# Substitutions in a minibinder against the bS18 alanine N-acetyltransferase

The target was [ribosomal protein bS18]-alanine N-acetyltransferase from Gammaproteobacteria.

Target sequence: MIGKGFTLRPATADDIPGLIKIESEVSPFPWSGKQFSDSLQSHRSYVLCKGNRLVGFLIFNQVLDEAELLNIAVKSSFQGEGLGACLLDYCLAEIAATALSLFLEVRVSNFPAIALYEGRGFRHVGERKAYYHGESGREDAWIMRCDLTPA

Starting binder sequence: MEEVIRKFKEVNFKYFPPEIAEKLVEKYVKELREKGLKSPVHVMNFYKKAAEEIVELLRENKKTGVSEKSLREFVRGMAELYREVAREYFGRRQ

Predicted structure:
């Protein structure tokens, strides 16, 4: 899996308070408990743990050969250790045999995330104006896509 | 409800011959009206389930003349509808 004391496992409803806590640390407008609950019923959700401590999560979906990364986060105190890349690589590996594409949306100001995505072959393919909350009310988002070609 | 139906109809008629699109839309709209839509996640599940079932049905029935290219483009259209709802519900609305 990831190793070095980190494990990845499917998320459960008991994880929701921890998911909310992590996302509120890294996003000004975190998902609600209802949104996490709805997501766990319909999407592929994983939590990253160090021992029994929740340190990150990954949520994605797939409709036939089209996939989307819905949410990804690492607890602030564990950022800078490559864990975001590990979660993204896990997502890519999980869909590699069955997906032709992976989409995501990212705030235009989230330069570290954009750099991570570009390093994994994501390309800018569109924009959504005033999509995310920002300092002046709303912030634009990039739509990015990674093409996956099963050999 | 009616917006979901309109968008579903548009994708079917865009990629399939009219006689096939009419039959598919009639079937799935009837099922949708019977079950109802209580939340954005139910809309997402509808788009996903309908896409999966339609692709399976049309691949099994070669007499329809629907190409694999048309099926792939249909999937992309349905996945886009799914993503639109997901982003509105999960994308931190203002």
């Amino acid at each position: 899996m990831i190793g070095k004391g980190f494990t990845l496992r499917p998320a459960t409803a008991d994880d929701i308070p921890g998911l909310i806590k992590i996302e509120s640390e890294v996003s000004p407008f975190p998902w609600s408990g209802k949104q996490f609950s709805d997501s766990l019923q319909s999407h592929r959700s994983y939590v990253l743990c160090k021992g029994n401590r929740l340190v990150g999560f990954l949520i994605f979906n797939q409709v036939l050969d089209e996939a989307e990364l819905l949410n990804i986060a690492v607890k602030s105190s564990f950022q800078g250790e490559g864990l975001g890349a590990c979660l993204l690589d896990y997502c890519l590996a999980e869909i590699a045999a069955t997906a032709l594409s992976l989409f995501l949306e990212v705030r235009v100001s989230n330069f570290p995330a954009i750099a991570l995505y570009e390093g994994r072959g994501f390309r800018h393919v569109g924009e959504r104006k005033a999509y995310y909350h920002g300092e002046s009310g709303r912030e634009d988002a990039w739509i990015m896509r990674c093409d996956l070609t099963p050999a | 409800m009616e917006e979901v139906i309109r968008k579903f109809k548009e994708v079917n008629f865009k990629y399939f011959p009219p006689e096939i699109a009419e039959k598919l839309v009639e079937k799935y709209v009837k099922e949708l009206r019977e079950k109802g839509l209580k939340s954005p996640v139910h809309v997402m599940n509808f788009y996903k389930k309908a896409a999966e079932e339609i692709v399976e049905l049309l691949r099994e029935n070669k007499k329809t003349g629907v190409s694999e290219k048309s099926l792939r483009e249909f999937v992309r259209g349905m996945a886009e509808l799914y993503r639109e709802v997901a982003r509105e519900y999960f994308g931190r609305r203002q």

All complexes were modelled, and all binding outcomes were predicted from them rather than measured.

1. The substitutions p.Tyr82Trp + p.Phe90Leu weakened predicted binding. On binder helix 4, Trp82 reached target Glu68 and Leu70 but gave up the tyrosine's hydrogen bonds to target His43 and Asn61. The smaller Leu90 kept target Trp31 and Gln35 and added Leu70, but lost Ser39 and His43. Either change could have been responsible, and neither was kept.

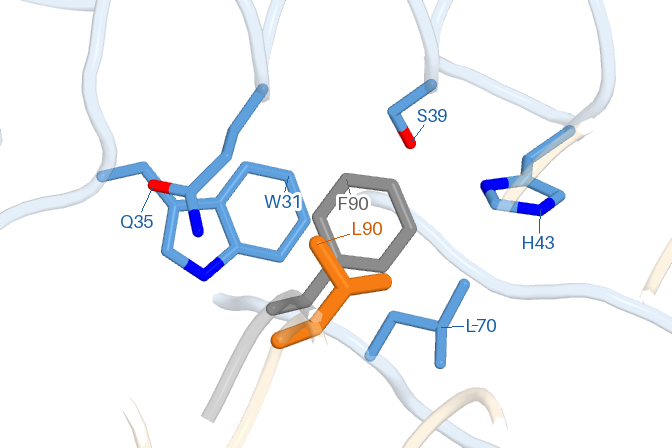
Substitution p.Phe90Leu near target Trp31, Gln35, Ser39 and His43, with the old side chain gray, the new one orange and target residues blue. Here and below, any dashes link polar atoms that lie close in one sampled model; some don't hold up in repeat predictions, and the text doesn't count them.

2. Per the model, p.Phe90Tyr probably enhanced recognition of the target. The ring still lay against target Trp31, Gln35, Ser39 and His43, and the added hydroxyl hydrogen-bonded to the Ser39 backbone. A polar bond gained without sacrificing aromatic packing was the likely benefit. This variant became the parent sequence.

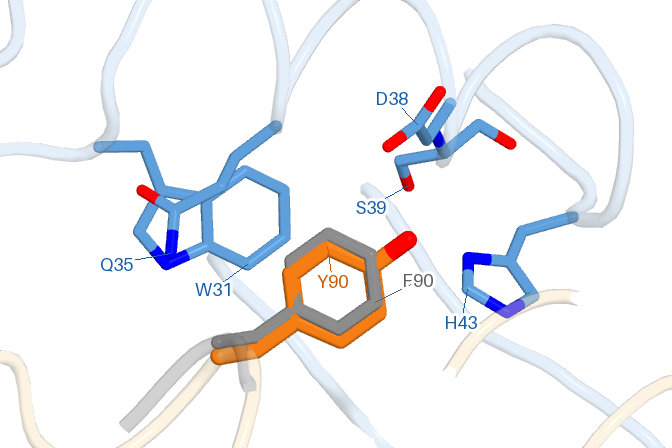
Substitution p.Phe90Tyr among target Trp31, Gln35, Ser39 and His43.

3. Where p.Val4Ile + p.Arg93Pro + p.Gln94Pro was introduced, computed affinity was roughly preserved. Binder position 4, on helix 1, had no lasting target contact in either form. In the binder's tail, Pro93 traded one set of glancing contacts for another, and the Pro94 backbone hydrogen-bonded to target Asn110, without evident net benefit. The parent sequence was retained.

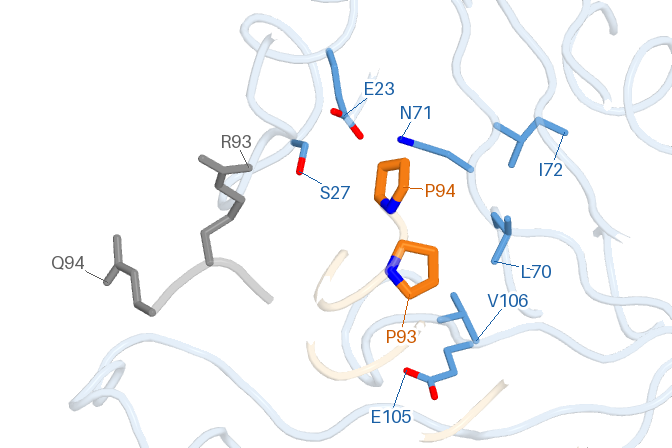
Substitutions p.Arg93Pro + p.Gln94Pro near target Leu70, Glu105 and Val106, with the old binder laid onto the new pose.

4. With p.Ala79Ile + p.Tyr82Leu + p.Arg92Met, predicted binding went down sharply. Binder Ile79 met target Val63 and Glu66, as alanine had. Leu82 lost the hydrogen bonds to target His43 and Asn61 and only grazed Val63, while Met92 loosened the contact with target Tyr131. A new salt bridge from binder Arg83 to target Glu68 evidently did not compensate. The set was discarded, with no single cause isolated.

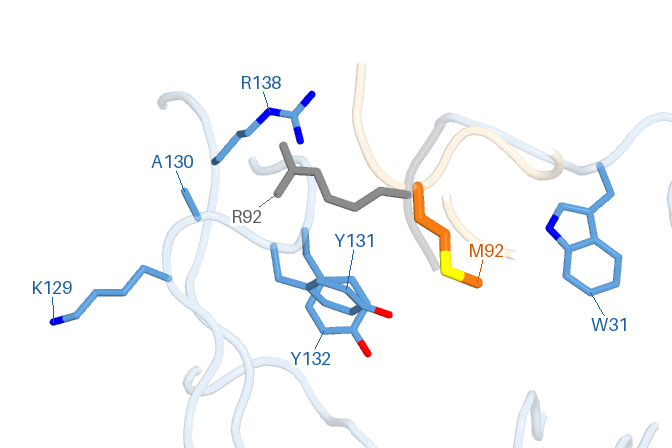
Substitution p.Arg92Met near target Trp31, Tyr131 and Tyr132.

5. The p.Val75Asn variant was expected to bind about as well as the parent sequence. On binder helix 4, asparagine kept valine's contact with target Leu64 and added hydrogen bonds to target Asp65 and the Val63 backbone. Losses elsewhere may have offset these gains: binder Lys48, Glu52 and Tyr82 gave up interactions with target Gln62, Leu64 and Asn61, respectively. Valine was retained.

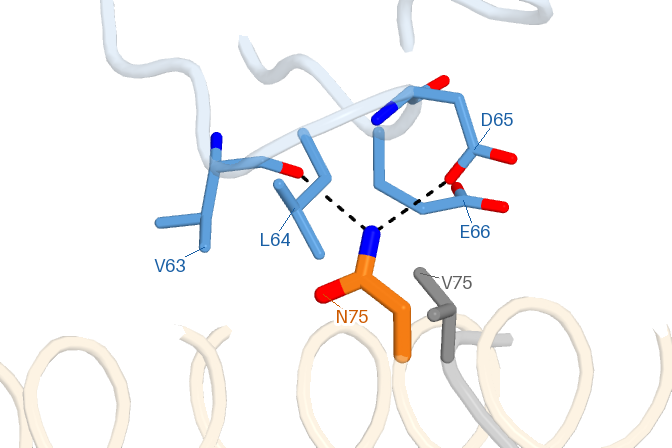
Substitution p.Val75Asn beside target Val63, Leu64 and Asp65.

6. The combination p.Arg76Lys + p.Tyr89Gln + p.Tyr90His was modelled as probably a far worse binder. In the parent sequence, Arg76 formed a salt bridge with target Glu66, Tyr89 hydrogen-bonded to target Asp38, and Tyr90 lay against target Trp31 and His43. The variant could not be placed reliably on the target, so its contacts were unknown. It was set aside.

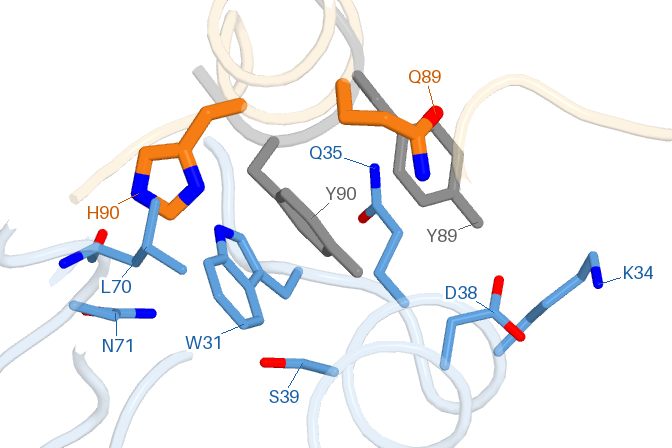
Substitutions p.Tyr89Gln + p.Tyr90His near target Trp31, Gln35 and Asp38, with the variant laid onto the earlier design's pose.

7. The substitution p.Ala86His greatly weakened predicted binding. Alanine on binder helix 4 had only brushed target Glu68 and Leu70, whereas histidine pressed against target Trp31 and Leu70. More contact was no advantage, perhaps because a bulky polar ring fitted poorly in a space suited to a methyl group. Alanine stayed.

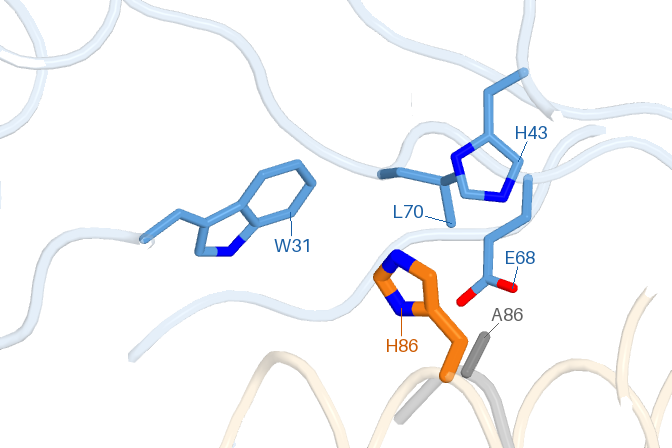
Substitution p.Ala86His among target Trp31, His43, Glu68 and Leu70.

8. Per the model, p.Val75His probably impaired recognition severely. Histidine still touched target Leu64, but on binder helix 3, Lys48 lost target Gln62 and Val63, and Glu52 lost target Leu64. Asparagine had been tolerated despite some of the same losses, so the ring's bulk seemed a likelier problem than polarity. The parent sequence stood.

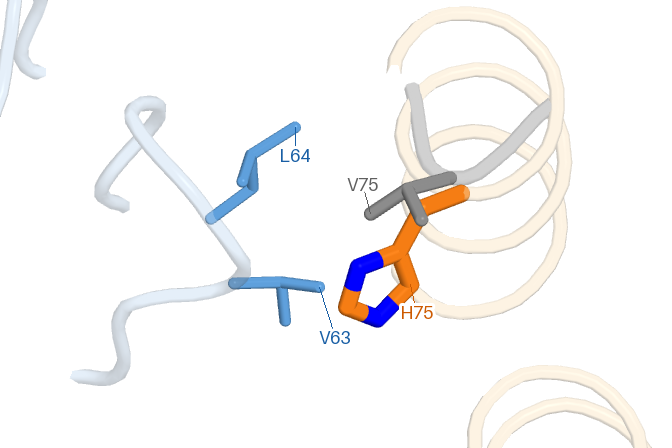
Substitution p.Val75His beside target Val63 and Leu64, with the old binder laid onto the new pose.

9. Where p.Glu52Arg + p.Arg72Phe + p.Arg92Pro was introduced, computed affinity fell steeply. The binder shifted: position 72 moved from target Leu100 to Leu64, and position 92 from target Tyr131 to Tyr132. Binder positions 48, 52 and 55 all lost their hold on target Gln62 to Leu64. This release of helix 3 plausibly mattered, although no one substitution could be blamed. None was kept.

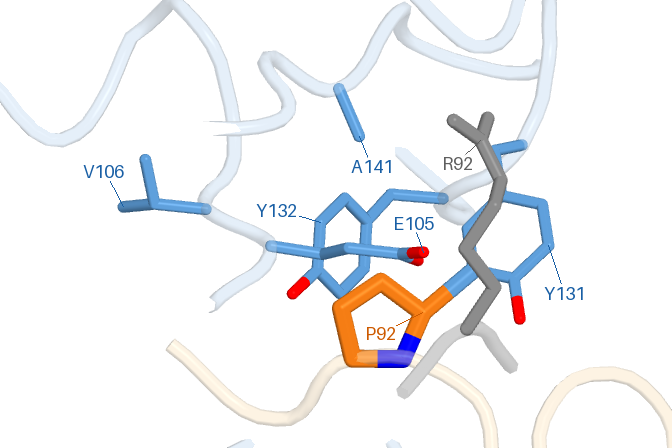
Substitution p.Arg92Pro near target Tyr131 and Tyr132, with the old binder laid onto the new pose.

10. With p.Val41Ile + p.Arg76Lys, predicted binding went up. On binder helix 3, the longer Ile41 kept target Asp38 and also reached Ser42. Lys76 gave up the salt bridge to target Glu66, and binder Tyr90 moved its hydrogen bond from the backbone to the side chain of target Ser39. Added packing may have outweighed the lost ion pair, but neither substitution was tested alone. Both entered the parent sequence.

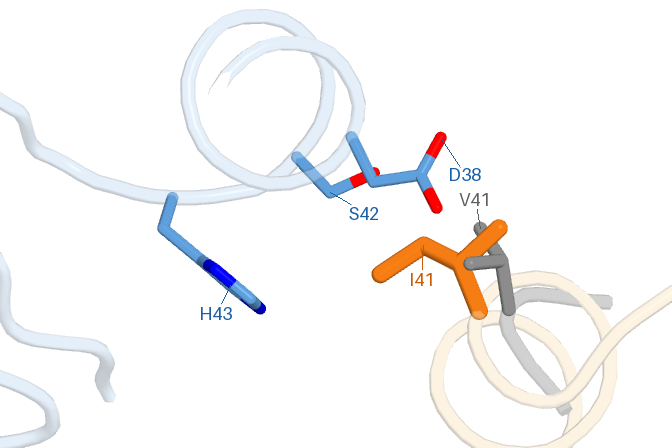
Substitution p.Val41Ile beside target Asp38, Ser42 and His43.

11. The p.Leu57Glu + p.Ala86His variant was expected to bind far more weakly than the parent sequence. Binder position 57, on helix 3, made no stable target contact before or after, while His86 again pressed on target Leu70. Given variant 7, histidine was the likelier cause, though replacing leucine with a charge might also have strained the binder's fold. The pair was dropped.

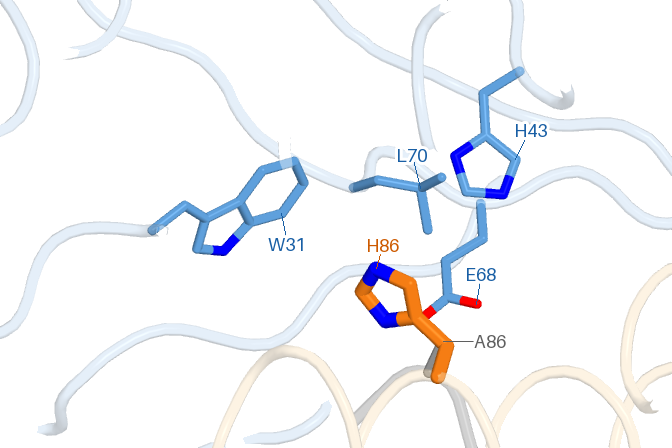
Substitution p.Ala86His near target Trp31, Glu68 and Leu70.

12. The pair p.Glu52Arg + p.Arg87Lys was modelled as probably a worse binder. Binder Arg87 had sat near the like charge of target Arg128, and lysine gained a salt bridge to target Glu105 and contacts with Tyr131. Arg52, however, only skimmed target Leu64, where glutamate had packed. That loss echoed variant 9 and may have dominated. Neither substitution was carried forward.

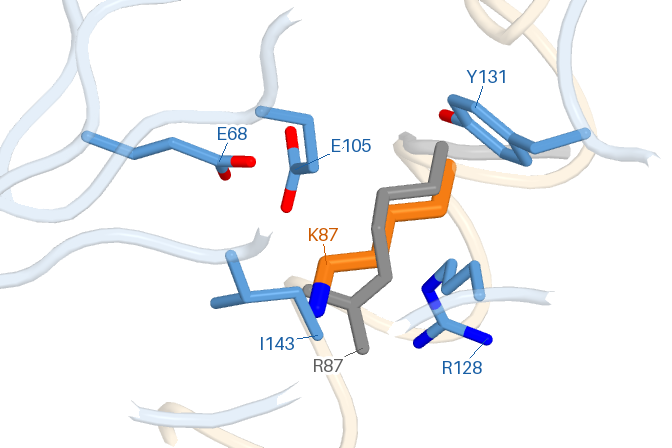
Substitution p.Arg87Lys among target Glu105, Arg128 and Tyr131.

13. The substitutions p.Tyr89Met + p.Tyr90His + p.Arg92His weakened predicted binding. Binder Met89 rested on target Trp31, without the former hydrogen bonds to target Gln35 and Asp38. His90 made only faint contact with target Phe29 and Trp31, while His92 picked up target Tyr132. Losing both tyrosines probably cost more than the tail gained, and the parent sequence was retained.

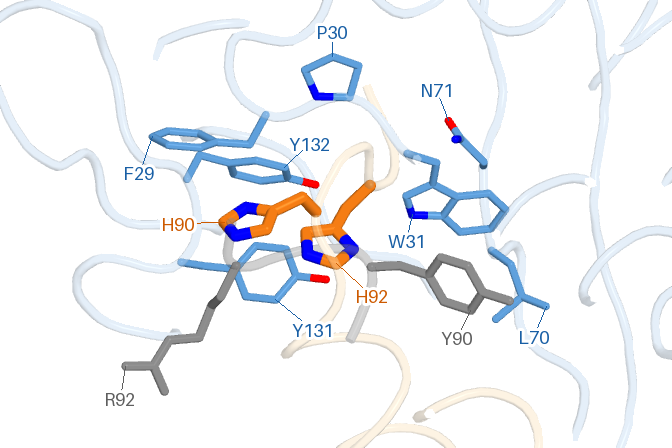
Substitutions p.Tyr90His + p.Arg92His near target Phe29, Trp31 and Tyr132.

14. Per the model, p.Tyr82Val + p.Val85Ala + p.Arg87Asp probably enhanced recognition. Binder Asp87 replaced a like-charge pairing with a salt bridge to target Arg128, although it now lay near the negative target Glu105. Val82 kept only target Val63, and binder Met44 gained contact with target His43. Binder position 85 stayed off the interface. The charge reversal may have helped but was not isolated, and Tyr82's hydrogen bonds were apparently dispensable here. This variant became the parent sequence.

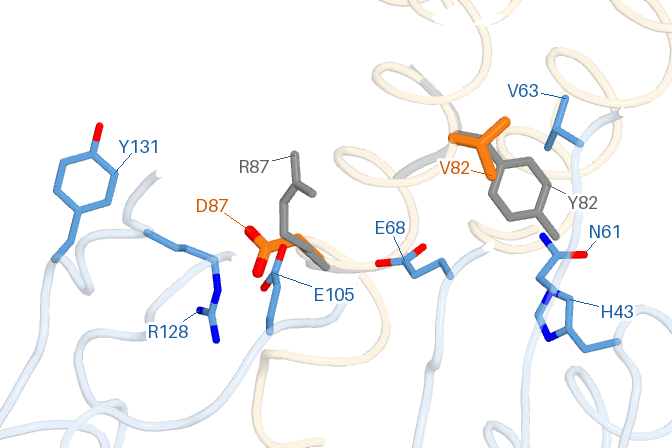
Substitutions p.Tyr82Val + p.Arg87Asp near target His43, Val63, Glu105 and Arg128.

15. Where p.Tyr90Glu was introduced, computed affinity dropped sharply. Binder Tyr90 had lain against target Trp31, Gln35 and His43 and hydrogen-bonded to Ser39. No dependable binding orientation emerged for the variant. A flexible, charged side chain presumably could not replace the ring in this partly aromatic site, and tyrosine was kept.

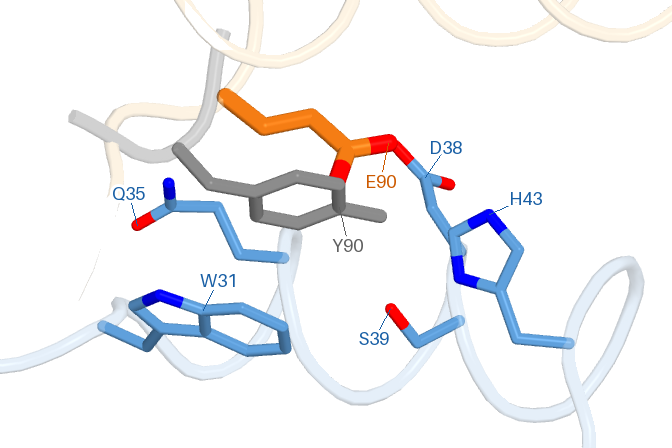
Substitution p.Tyr90Glu with target Trp31, Gln35, Asp38, Ser39 and His43.

16. With p.Val75His + p.Gln94Ala, predicted binding went down steeply. Binder His75 kept target Leu64 and added hydrogen bonds to target Asp65 and the Val63 backbone, while binder position 94 remained free of lasting contact. These contacts did not explain the decline, but variant 8 pointed to the histidine. The pair was discarded.

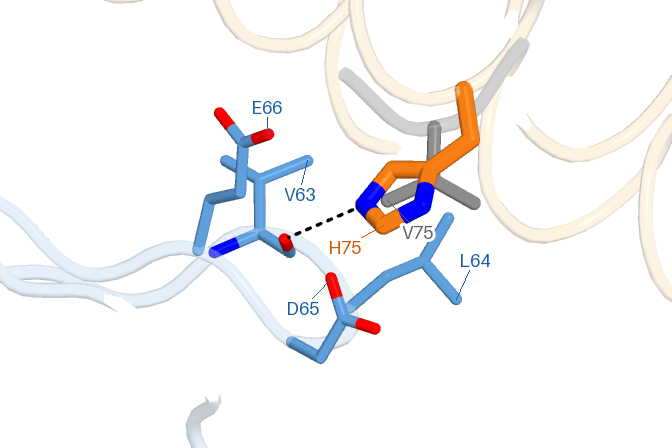
Substitution p.Val75His beside target Val63, Leu64, Asp65 and Glu66.

The best design overall was variant 14, which carried p.Val41Ile + p.Arg76Lys + p.Tyr82Val + p.Val85Ala + p.Arg87Asp + p.Phe90Tyr. It was predicted to bind far better than the starting binder, with a confidently modelled interface.

Final binder sequence: MEEVIRKFKEVNFKYFPPEIAEKLVEKYVKELREKGLKSPIHVMNFYKKAAEEIVELLRENKKTGVSEKSLREFVKGMAELVREAADEYYGRRQ

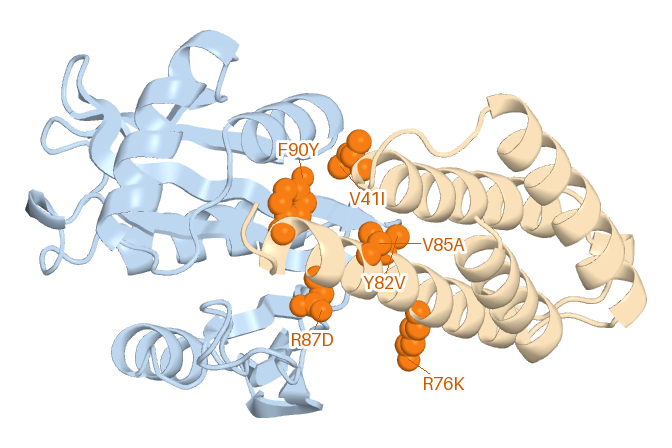
The final complex, with the target pale blue, the binder pale orange and side chains that differ from the start as orange spheres.

The predictions favored an interface carried by binder helices 3 and 4. The clearest preference was tyrosine at binder position 90, its ring against target Trp31 and His43 and its hydroxyl bonded to Ser39. Beside it, Tyr89 engaged target Gln35 and Asp38. Binder Lys48, Glu52, Val55, Val75 and Val82 gripped target Asn61 to Leu64, mostly through packing, while binder Ala79 and Arg83 covered target Glu66, Glu68 and Phe103. An aliphatic Ile41 reaching target Ser42, a compact Val82 and an acidic Asp87 facing target Arg128 were favored, but only in combinations.

The predictions also favored small side chains at binder positions 75 (valine or asparagine) and 86 (alanine). They disfavored histidine at either site and glutamate at position 90. Less certainly, since other substitutions came along, they disfavored arginine at 52, leucine or histidine at 90, and replacement of Tyr89.